The target is an FR47-like protein from Lachnoanaerobaculum, and the sequence used here may be just one domain of it. Its site is formed mainly by β-strands, with helices and loops at the margins.

Target sequence: MKGHAHFFAWRDGEIIGDVSLSGLPRRMNHRAELGITVLKSEWNKGLGSRLLKMAIEYAKSHGIEIINLEVRSDNFRAIHVYEKFGFRKIGTSFAYFKIGDSYIDFDIIYLDLR

Starting design, a 68-residue minibinder: NELDEEESIEEIKEYIRKKMKEEGESDSVIRFFGALLEERGIQTKAEAEELYEQMKEKFKNGKFIKVN

Predicted complex (target, then binder):
């Protein structure tokens, strides 16, 4: 129950994006993981930032003190948005995904709301 | 090659679309989930099923925000 939320953005009967906040268990319940998806046709319209703001406000009002997420290291657009909201990089998880013979690195980032 | 373990994203989308229609999901939900599969780099039908099971309740019980 604590720290779990899922919001869907829609326009004209179509889902165009979402944001999720998933609280961690037991002694980690002051933390949550965040995920955002925005349809490519809706990029560069401020929707991602709007969803992120909503998730952060929800987290603050529900006792979440740390938000973390993993983002593709080459997703510079998303990383820029996260940095604008105060997220900081902890490190890189190399070869986080293996797709065929290719590897995709992910940055591990966090937001300290304390 | 003894086995082909990887599938095209198109094959995966079609497989999961049929499953989602059987579950009663709307075309909008199905379309959005397809985009999610691409974003997450899903490579197998099993991975798509796992993600759908995680998302199923959220599609049903999630909160919707209208965007102009």
């Amino acid at each position: 129950m604590k720290g779990h939320a899922h919001f869907f953005a829609w326009r004209d009967g179509e889902i165009i994006g979402d944001v999720s906040l998933s609280g961690l268990p037991r002694r980690m319940n002051h933390r949550a993981e965040l995920g955002i998806t925005v349809l490519k046709s809706e990029w560069n319209k401020g929707l991602g930032s709007r969803l992120l703001k909503m998730a952060i406000e929800y987290a603050k009002s529900h006792g979440i003190e740390i938000i973390n997420l993993e983002v593709r290291s080459d997703n510079f657009r998303a990383i820029h948005v996260y940095e604008k909201f105060g997220f900081r990089k902890i490190g890189t998880s190399f070869a986080y995904f293996k797709i065929g013979d290719s590897y995709i690195d992910f940055d591990i980032i966090y937001l300290d709301l304390r | 090659n003894e086995l082909d373990e990887e599938e095209s994203i198109e094959e995966i989308k079609e497989y999961i679309r049929k499953k989602m229609k059987e579950e009663g999901e709307s075309d909008s939900v199905i379309r959005f989930f397809g985009a999610l599969l691409e974003e997450r780099g899903i490579q197998t039908k099993a991975e798509a099923e796992e993600l759908y099971e995680q998302m199923k309740e959220k599609f049903k019980n999630g909160k919707f925000i209208k965007v102009n």

The binder lays its second and third helices against the site, and its C-terminal strand pairs with the target's backbone at Phe8 and Trp10. Every structure and every effect on binding described here comes from computation, not experiment. Each candidate is built on the baseline, the best design up to that point, and compared with it. Replacements are always in the binder.

## Candidate 1: Phe64 to Leu

Phe64, on the binder's strand, rests against the target's Phe8, Trp10 and Ile15. Per the calculations, changing it to Leu appears to compromise binding. The complex cannot be modelled reliably, so the new contacts are unknown. Leu may be too small to fill this largely aromatic patch, and Phe64 stays.

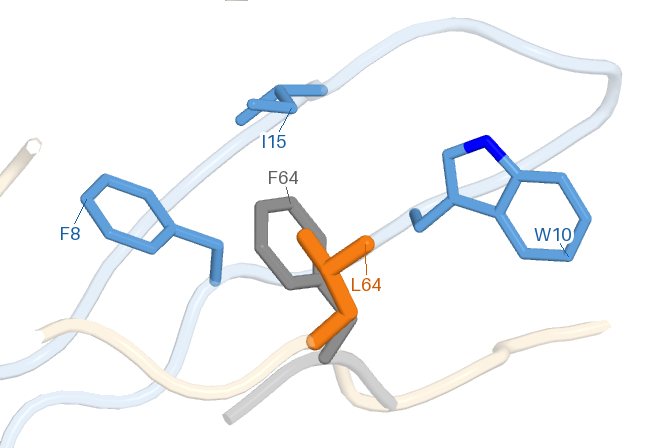
Phe64 to Leu beside the target's Phe8, Trp10 and Ile15, with the old side chain gray, the new one orange and target residues blue. Only one of the repeated predictions is pictured each time, with dashes for its possible hydrogen bonds; the discussion ignores those that don't recur across predictions.

## Candidate 2: Phe32 to Met

Phe32, in the second helix, covers the target's Ile15, Gly17, Asp18, Thr37 and Leu39. In models of the complex, the Met variant binds far less favorably than the baseline. No dependable pose emerges. Glycine has no side chain, so Gly17 probably leaves a flat floor that suits a ring better than a flexible chain. Met is dropped.

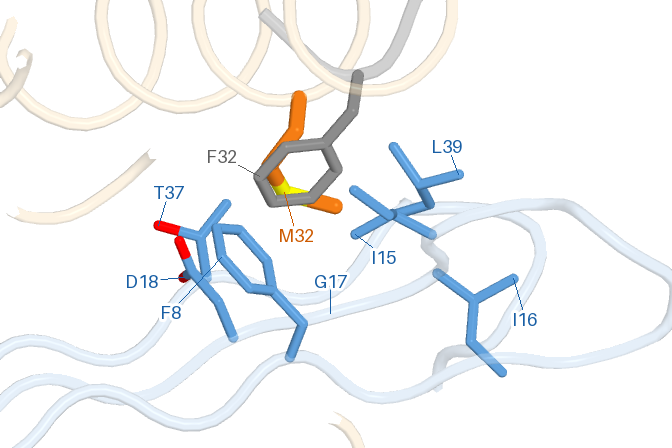
Phe32 to Met, with the target's Ile15, Gly17, Asp18, Thr37 and Leu39.

## Candidate 3: Phe32 to Val

The same ring over the target's Gly17 now gives way to Val. Once this replacement is made, the binder is predicted to grip much more loosely. Its placement is again uncertain. Val is probably too short to span the patch, and it is also a poor helix former. Phe32 stays.

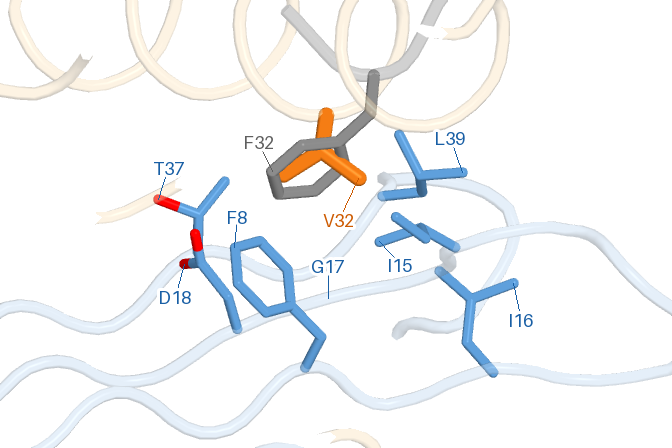
Phe32 to Val, with the target's Ile15, Gly17, Asp18, Thr37 and Leu39.

## Candidate 4: Ile65 to Met

Ile65 touches the target's Phe7 and Met54, while its backbone hydrogen-bonds to Phe8 and Trp10. If we introduce Met, we can expect steady binding. Met loses Phe7 but keeps Met54 and the strand pairing, perhaps because it can bend to fit. With no gain, it is not kept.

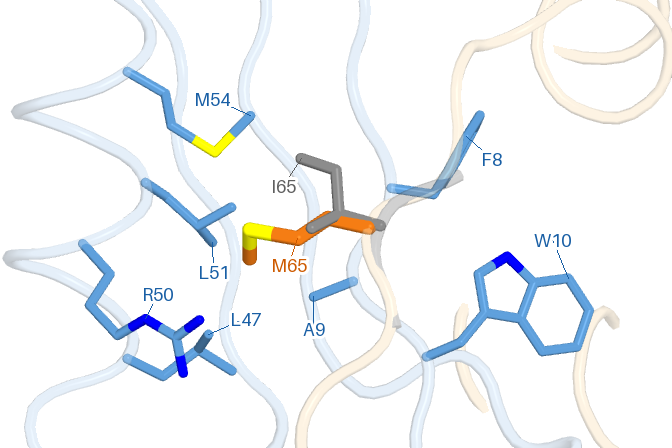
Ile65 to Met, with the target's Phe8, Trp10 and Met54.

## Candidate 5: Lys63 to Val, Ile65 to Leu, Val67 to Tyr

All three positions pair with the target's backbone. Lys63 also touches the target's Phe7, Ile65 its Phe7 and Met54, and Val67 its Ala9 and Ile16. Under these replacements, predicted binding is worse. There is no trustworthy pose to inspect, and no one change can be blamed, though the new shapes may disturb the pairing. None is kept.

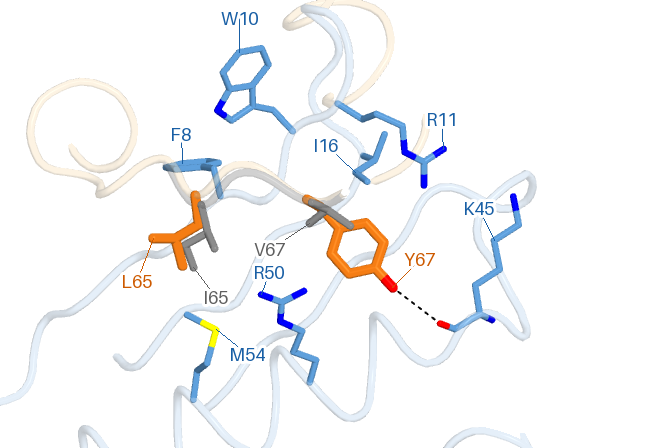
Val67 to Tyr and Ile65 to Leu, with the target's Phe8, Trp10, Ile16 and Met54.

## Candidate 6: Glu39 to Asp, Ile65 to Val

Glu39, in the second helix, hydrogen-bonds to the target's Thr37, and Ile65 meets the target's Phe7 and Met54. Per the calculations, shortening both appears to boost binding. Asp39 keeps the hydrogen bond and also nestles against Thr37, while Val65 retains the pairing and Met54. The binder's Phe32 additionally reaches the target's Ile16. Shorter side chains may let the surfaces settle closer, but the credit cannot be divided. This becomes the baseline.

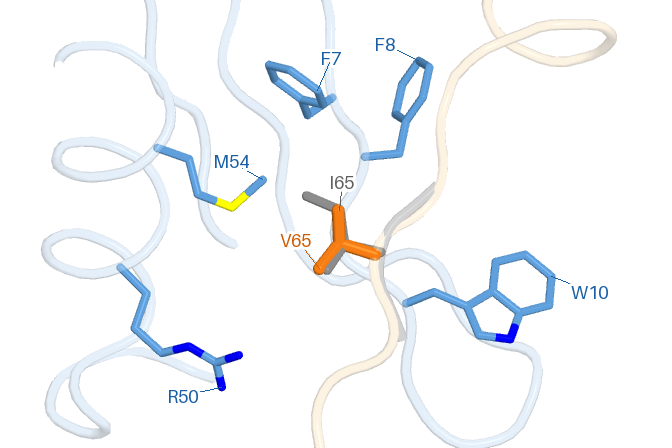
Ile65 to Val, with the target's Phe7, Phe8, Trp10 and Met54.

## Candidate 7: Met55 to Arg

Met55, in the third helix, lies against the target's His6 and Phe8. In models of the complex, the Arg variant binds far more favorably than the baseline. Arg55 forms a salt bridge with the target's Asp18 and a hydrogen bond to its Thr37. The likely benefit is a long, positive side chain satisfying polar groups that Met cannot.

The second helix shifts its contacts too: the binder's Ser28 gives up its hold on the target's Glu14 and the Ile15 backbone to lean on Trp10 and Ile15, and the binder's Val29 reaches the target's Phe8. Arg55 joins the baseline.

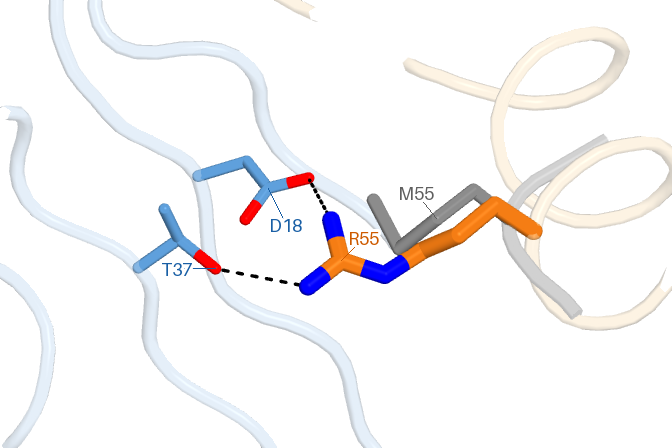
Met55 to Arg, with the old binder laid onto the new pose and the target's Asp18 and Thr37 drawn.

## Candidate 8: Phe59 to Tyr, Val67 to Ile

Phe59 touches the target's His6 and Phe8. Val67 now meets the target's Ile16 and Arg50 and pairs with Trp10. Once both are replaced, the binder is expected to grip about as tightly as the baseline. Tyr59 keeps the same partners, and Ile67 adds the target's Ala9 and Leu47, so extra contact does not guarantee a gain. Neither is adopted here.

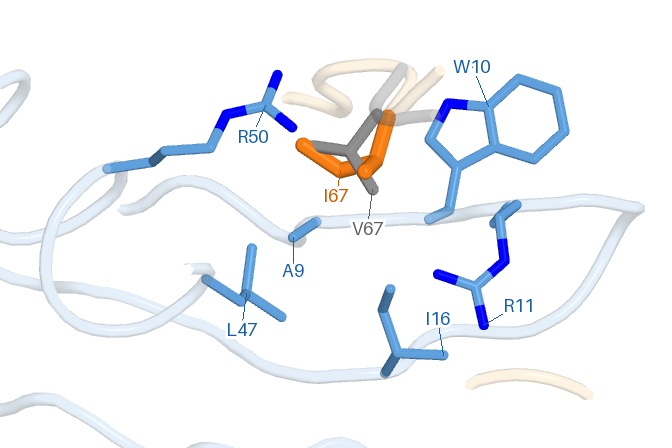
Val67 to Ile, with the target's Ala9, Trp10, Ile16, Leu47 and Arg50.

## Candidate 9: Val65 to Leu

In the current baseline, Val65 touches the target's Phe7 and Met54 and pairs with Phe8 and Trp10. If we introduce Leu, the prediction is much looser binding. The pairing and Met54 remain, but Phe7 is lost, and the second helix loses contact with the target's Phe8 and Trp10. Since Met was tolerated in place of Ile, shape seems to matter more than size: Leu forks farther out than Val or Ile and is less pliable than Met. Val65 stays.

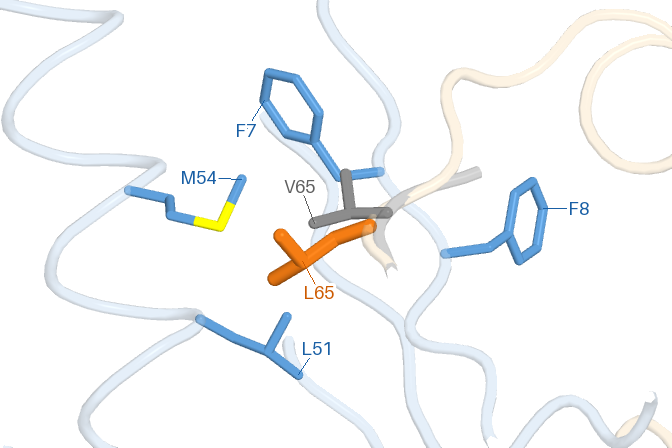
Val65 to Leu, with the target's Phe7, Phe8 and Met54.

## Candidate 10: Phe32 to Leu

Phe32 now touches the target's Phe8 as well as Ile15, Gly17, Asp18, Thr37 and Leu39. Under the change to Leu, computed binding is far worse. Leu keeps most of these partners but misses Ile15, as the binder's Val29 now does too, and new contacts elsewhere do not compensate. Taken with Met and Val, this suggests the patch needs a broad, flat ring. Leu is dropped.

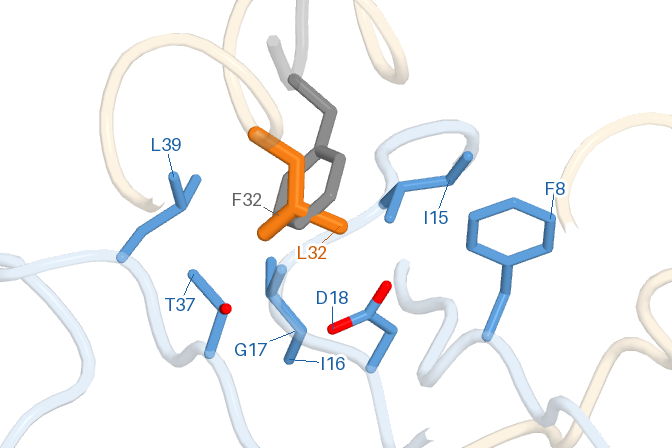
Phe32 to Leu, with the target's Phe8, Ile15, Gly17, Asp18, Thr37 and Leu39.

## Candidate 11: Lys58 to Ala, Phe64 to Met

Lys58 lies along the target's His6 and hydrogen-bonds to Ser20, while Phe64 sits among the target's Phe8, Trp10 and Ile15. Per the calculations, this pair appears to compromise binding severely. Ala58 touches His6 and Phe8 but loses Ser20, and Met64 keeps the ring's partners. The missing hydrogen bond, the missing ring or both could be responsible. The baseline stands.

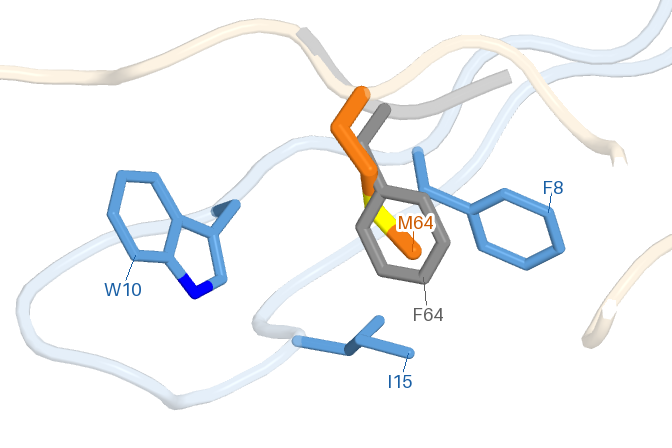
Phe64 to Met, with the target's Phe8, Trp10 and Ile15.

## Candidate 12: Val65 to Ala

Val65 links the paired strand to the target's Phe7 and Met54. In models of the complex, the Ala variant binds far less favorably. Both side-chain contacts vanish, along with the backbone bond to the target's Trp10. A lone methyl group is probably too small to anchor the strand, and Ala is not kept.

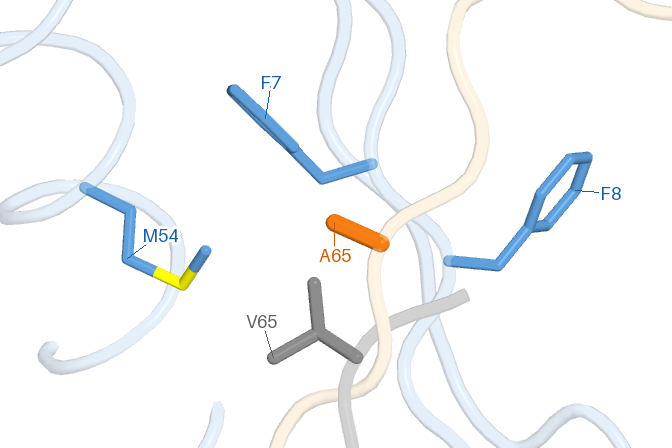
Val65 to Ala, with the target's Phe7, Phe8 and Met54.

## Candidate 13: Val29 to Ile, Phe64 to Thr

Val29 and Phe64 both touch the target's Phe8 and Ile15, and Phe64 also meets Trp10. Once both are replaced, the predicted grip is much looser. Ile29 keeps only Phe8, and Thr64 only Trp10, to which it hydrogen-bonds. Losing the ring is the likelier cause, given the result with Leu64, though this pair does not isolate it. The pair is dropped.

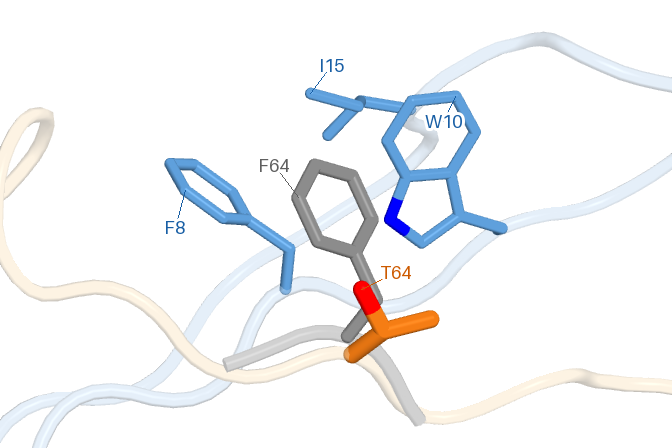
Phe64 to Thr, with the target's Phe8, Trp10 and Ile15.

## Candidate 14: Gln43 to Ser

Gln43, in a binder loop, has no lasting contact with the target. If we introduce Ser, we can expect steady binding. Ser makes no lasting contact either, which probably explains the result, and the binder's Phe59 loses the target's His6 at no evident cost. The baseline is unchanged.

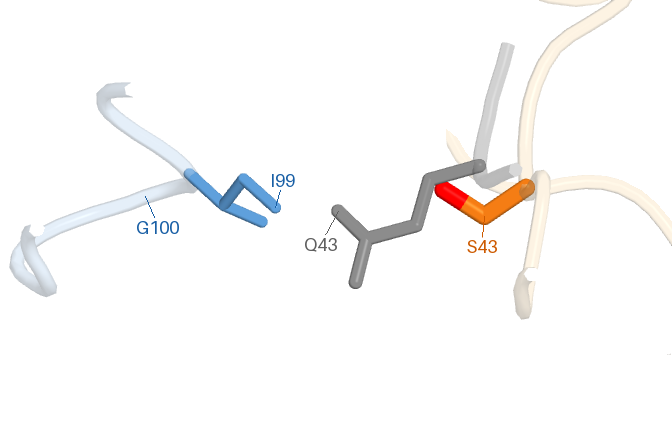
Gln43 to Ser, with the target's Ile99 and Gly100.

## Candidate 15: Arg40 to Gln, Lys63 to Arg, Lys66 to Leu

Arg40 only grazes the target's Thr37, and Lys66 its Trp10. Lys63 pairs with the target's His6 and Phe8 backbone and touches Phe7. Under these replacements, predicted binding is essentially unaffected. Arg63 does what Lys did, Gln40 has no stable contact, and Leu66 just brushes the target's Trp10 and Arg50. The changes seem conservative or peripheral, and none is carried forward.

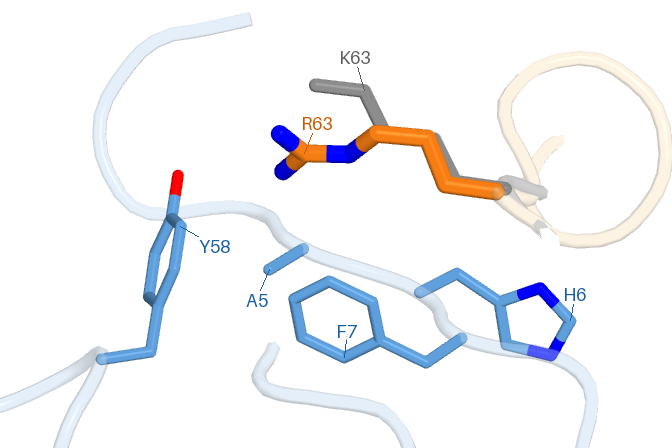
Lys63 to Arg, with the target's Ala5, His6, Phe7 and Tyr58.

## Candidate 16: Val29 to Gln, Phe59 to Tyr

Val29 contacts the target's Phe8 and Ile15, and Phe59 its His6 and Phe8. Per the calculations, the pair appears to compromise binding. Tyr59 keeps its partners, but Gln29 loses Phe8. A polar amide in this hydrophobic cluster is the plausible cause, although it is not tested alone. The baseline stands.

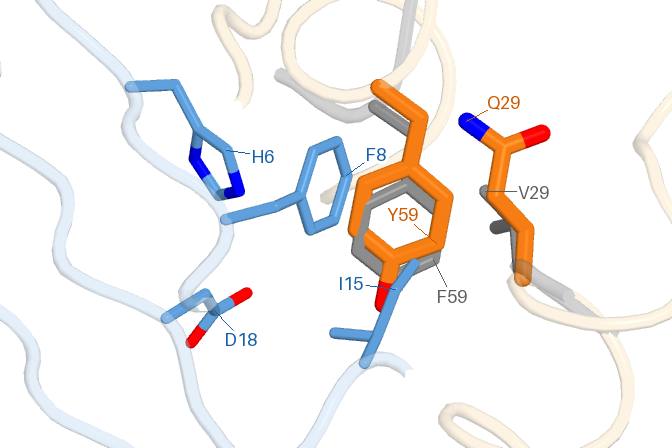
Phe59 to Tyr and Val29 to Gln, with the target's His6, Phe8, Ile15 and Asp18.

## Candidate 17: Lys58 to Asp, Asn61 to Lys, Val67 to Ala

Lys58 engages the target's His6 and Ser20, Asn61 skims its His6, and Val67 meets its Ile16 and Arg50. In models of the complex, this variant binds far less favorably. Asp58 trades Ser20 for hydrogen bonds to the target's His4 and His6, Lys61 makes no lasting contact, and Ala67 holds on by backbone bonds alone. Reversed charge at 58 and lost bulk at 67 may both contribute. All three are dropped.

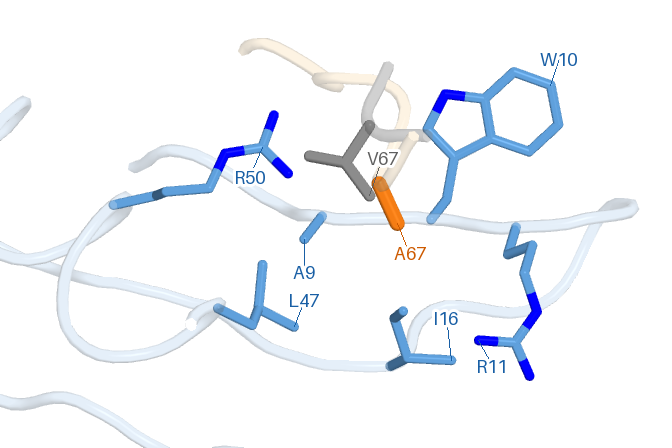
Val67 to Ala, with the target's Ala9, Trp10, Ile16, Leu47 and Arg50.

## Candidate 18: Glu25 to Phe, Val29 to Ile, Phe59 to Tyr

Glu25, in a loop, has no regular contact with the target. Val29 touches the target's Phe8 and Ile15, and Phe59 its His6 and Phe8. Once all three are replaced, the binder is predicted to grip more tightly than the baseline. Ile29 and Tyr59 keep the same partners and Phe25 gains none, so the contacts do not explain the improvement. The three are carried forward together.

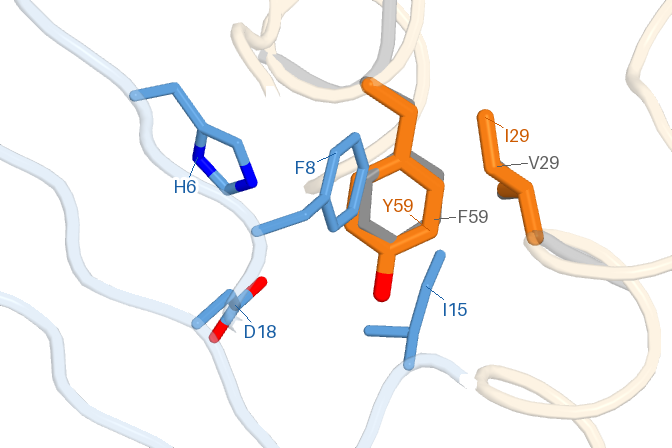
Phe59 to Tyr and Val29 to Ile, with the target's His6, Phe8, Ile15 and Asp18.

## The final design

Candidate 18 is the best overall, with a confidently modelled interface and far better predicted binding than the start. It carries Glu25 to Phe, Val29 to Ile, Glu39 to Asp, Met55 to Arg, Phe59 to Tyr and Ile65 to Val. In this complex, its Asp39 hydrogen-bonds to the target's Lys40 instead of Thr37.

Final sequence: NELDEEESIEEIKEYIRKKMKEEGFSDSIIRFFGALLEDRGIQTKAEAEELYEQRKEKYKNGKFVKVN

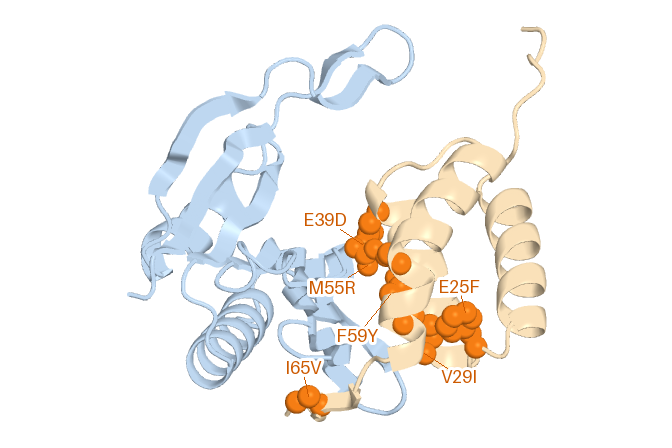
The whole final complex, with the target pale blue, the binder pale orange and the side chains that differ from the start as orange spheres.

## What the target wants

The predictions favor a binder strand paired with the target's His6, Phe8 and Trp10, together with two aromatic anchors: Phe32 over the target's Gly17 and Phe64 among its Phe8, Trp10 and Ile15. They favor compact, branched Val65 against the target's Phe7 and Met54. The clearest single gain comes from Arg55, which pairs with the target's Asp18 and Thr37.

With less certainty, because these positions were only changed in combination, they favor Val or Ile at binder positions 29 and 67, Phe or Tyr at 59, Asp at 39, and Lys58 reaching the target's Ser20. Binder positions 40, 43 and 66 look tolerant. The predictions argue against nonaromatic side chains at 32 and 64, Leu or Ala at 65, and probably a polar residue at 29.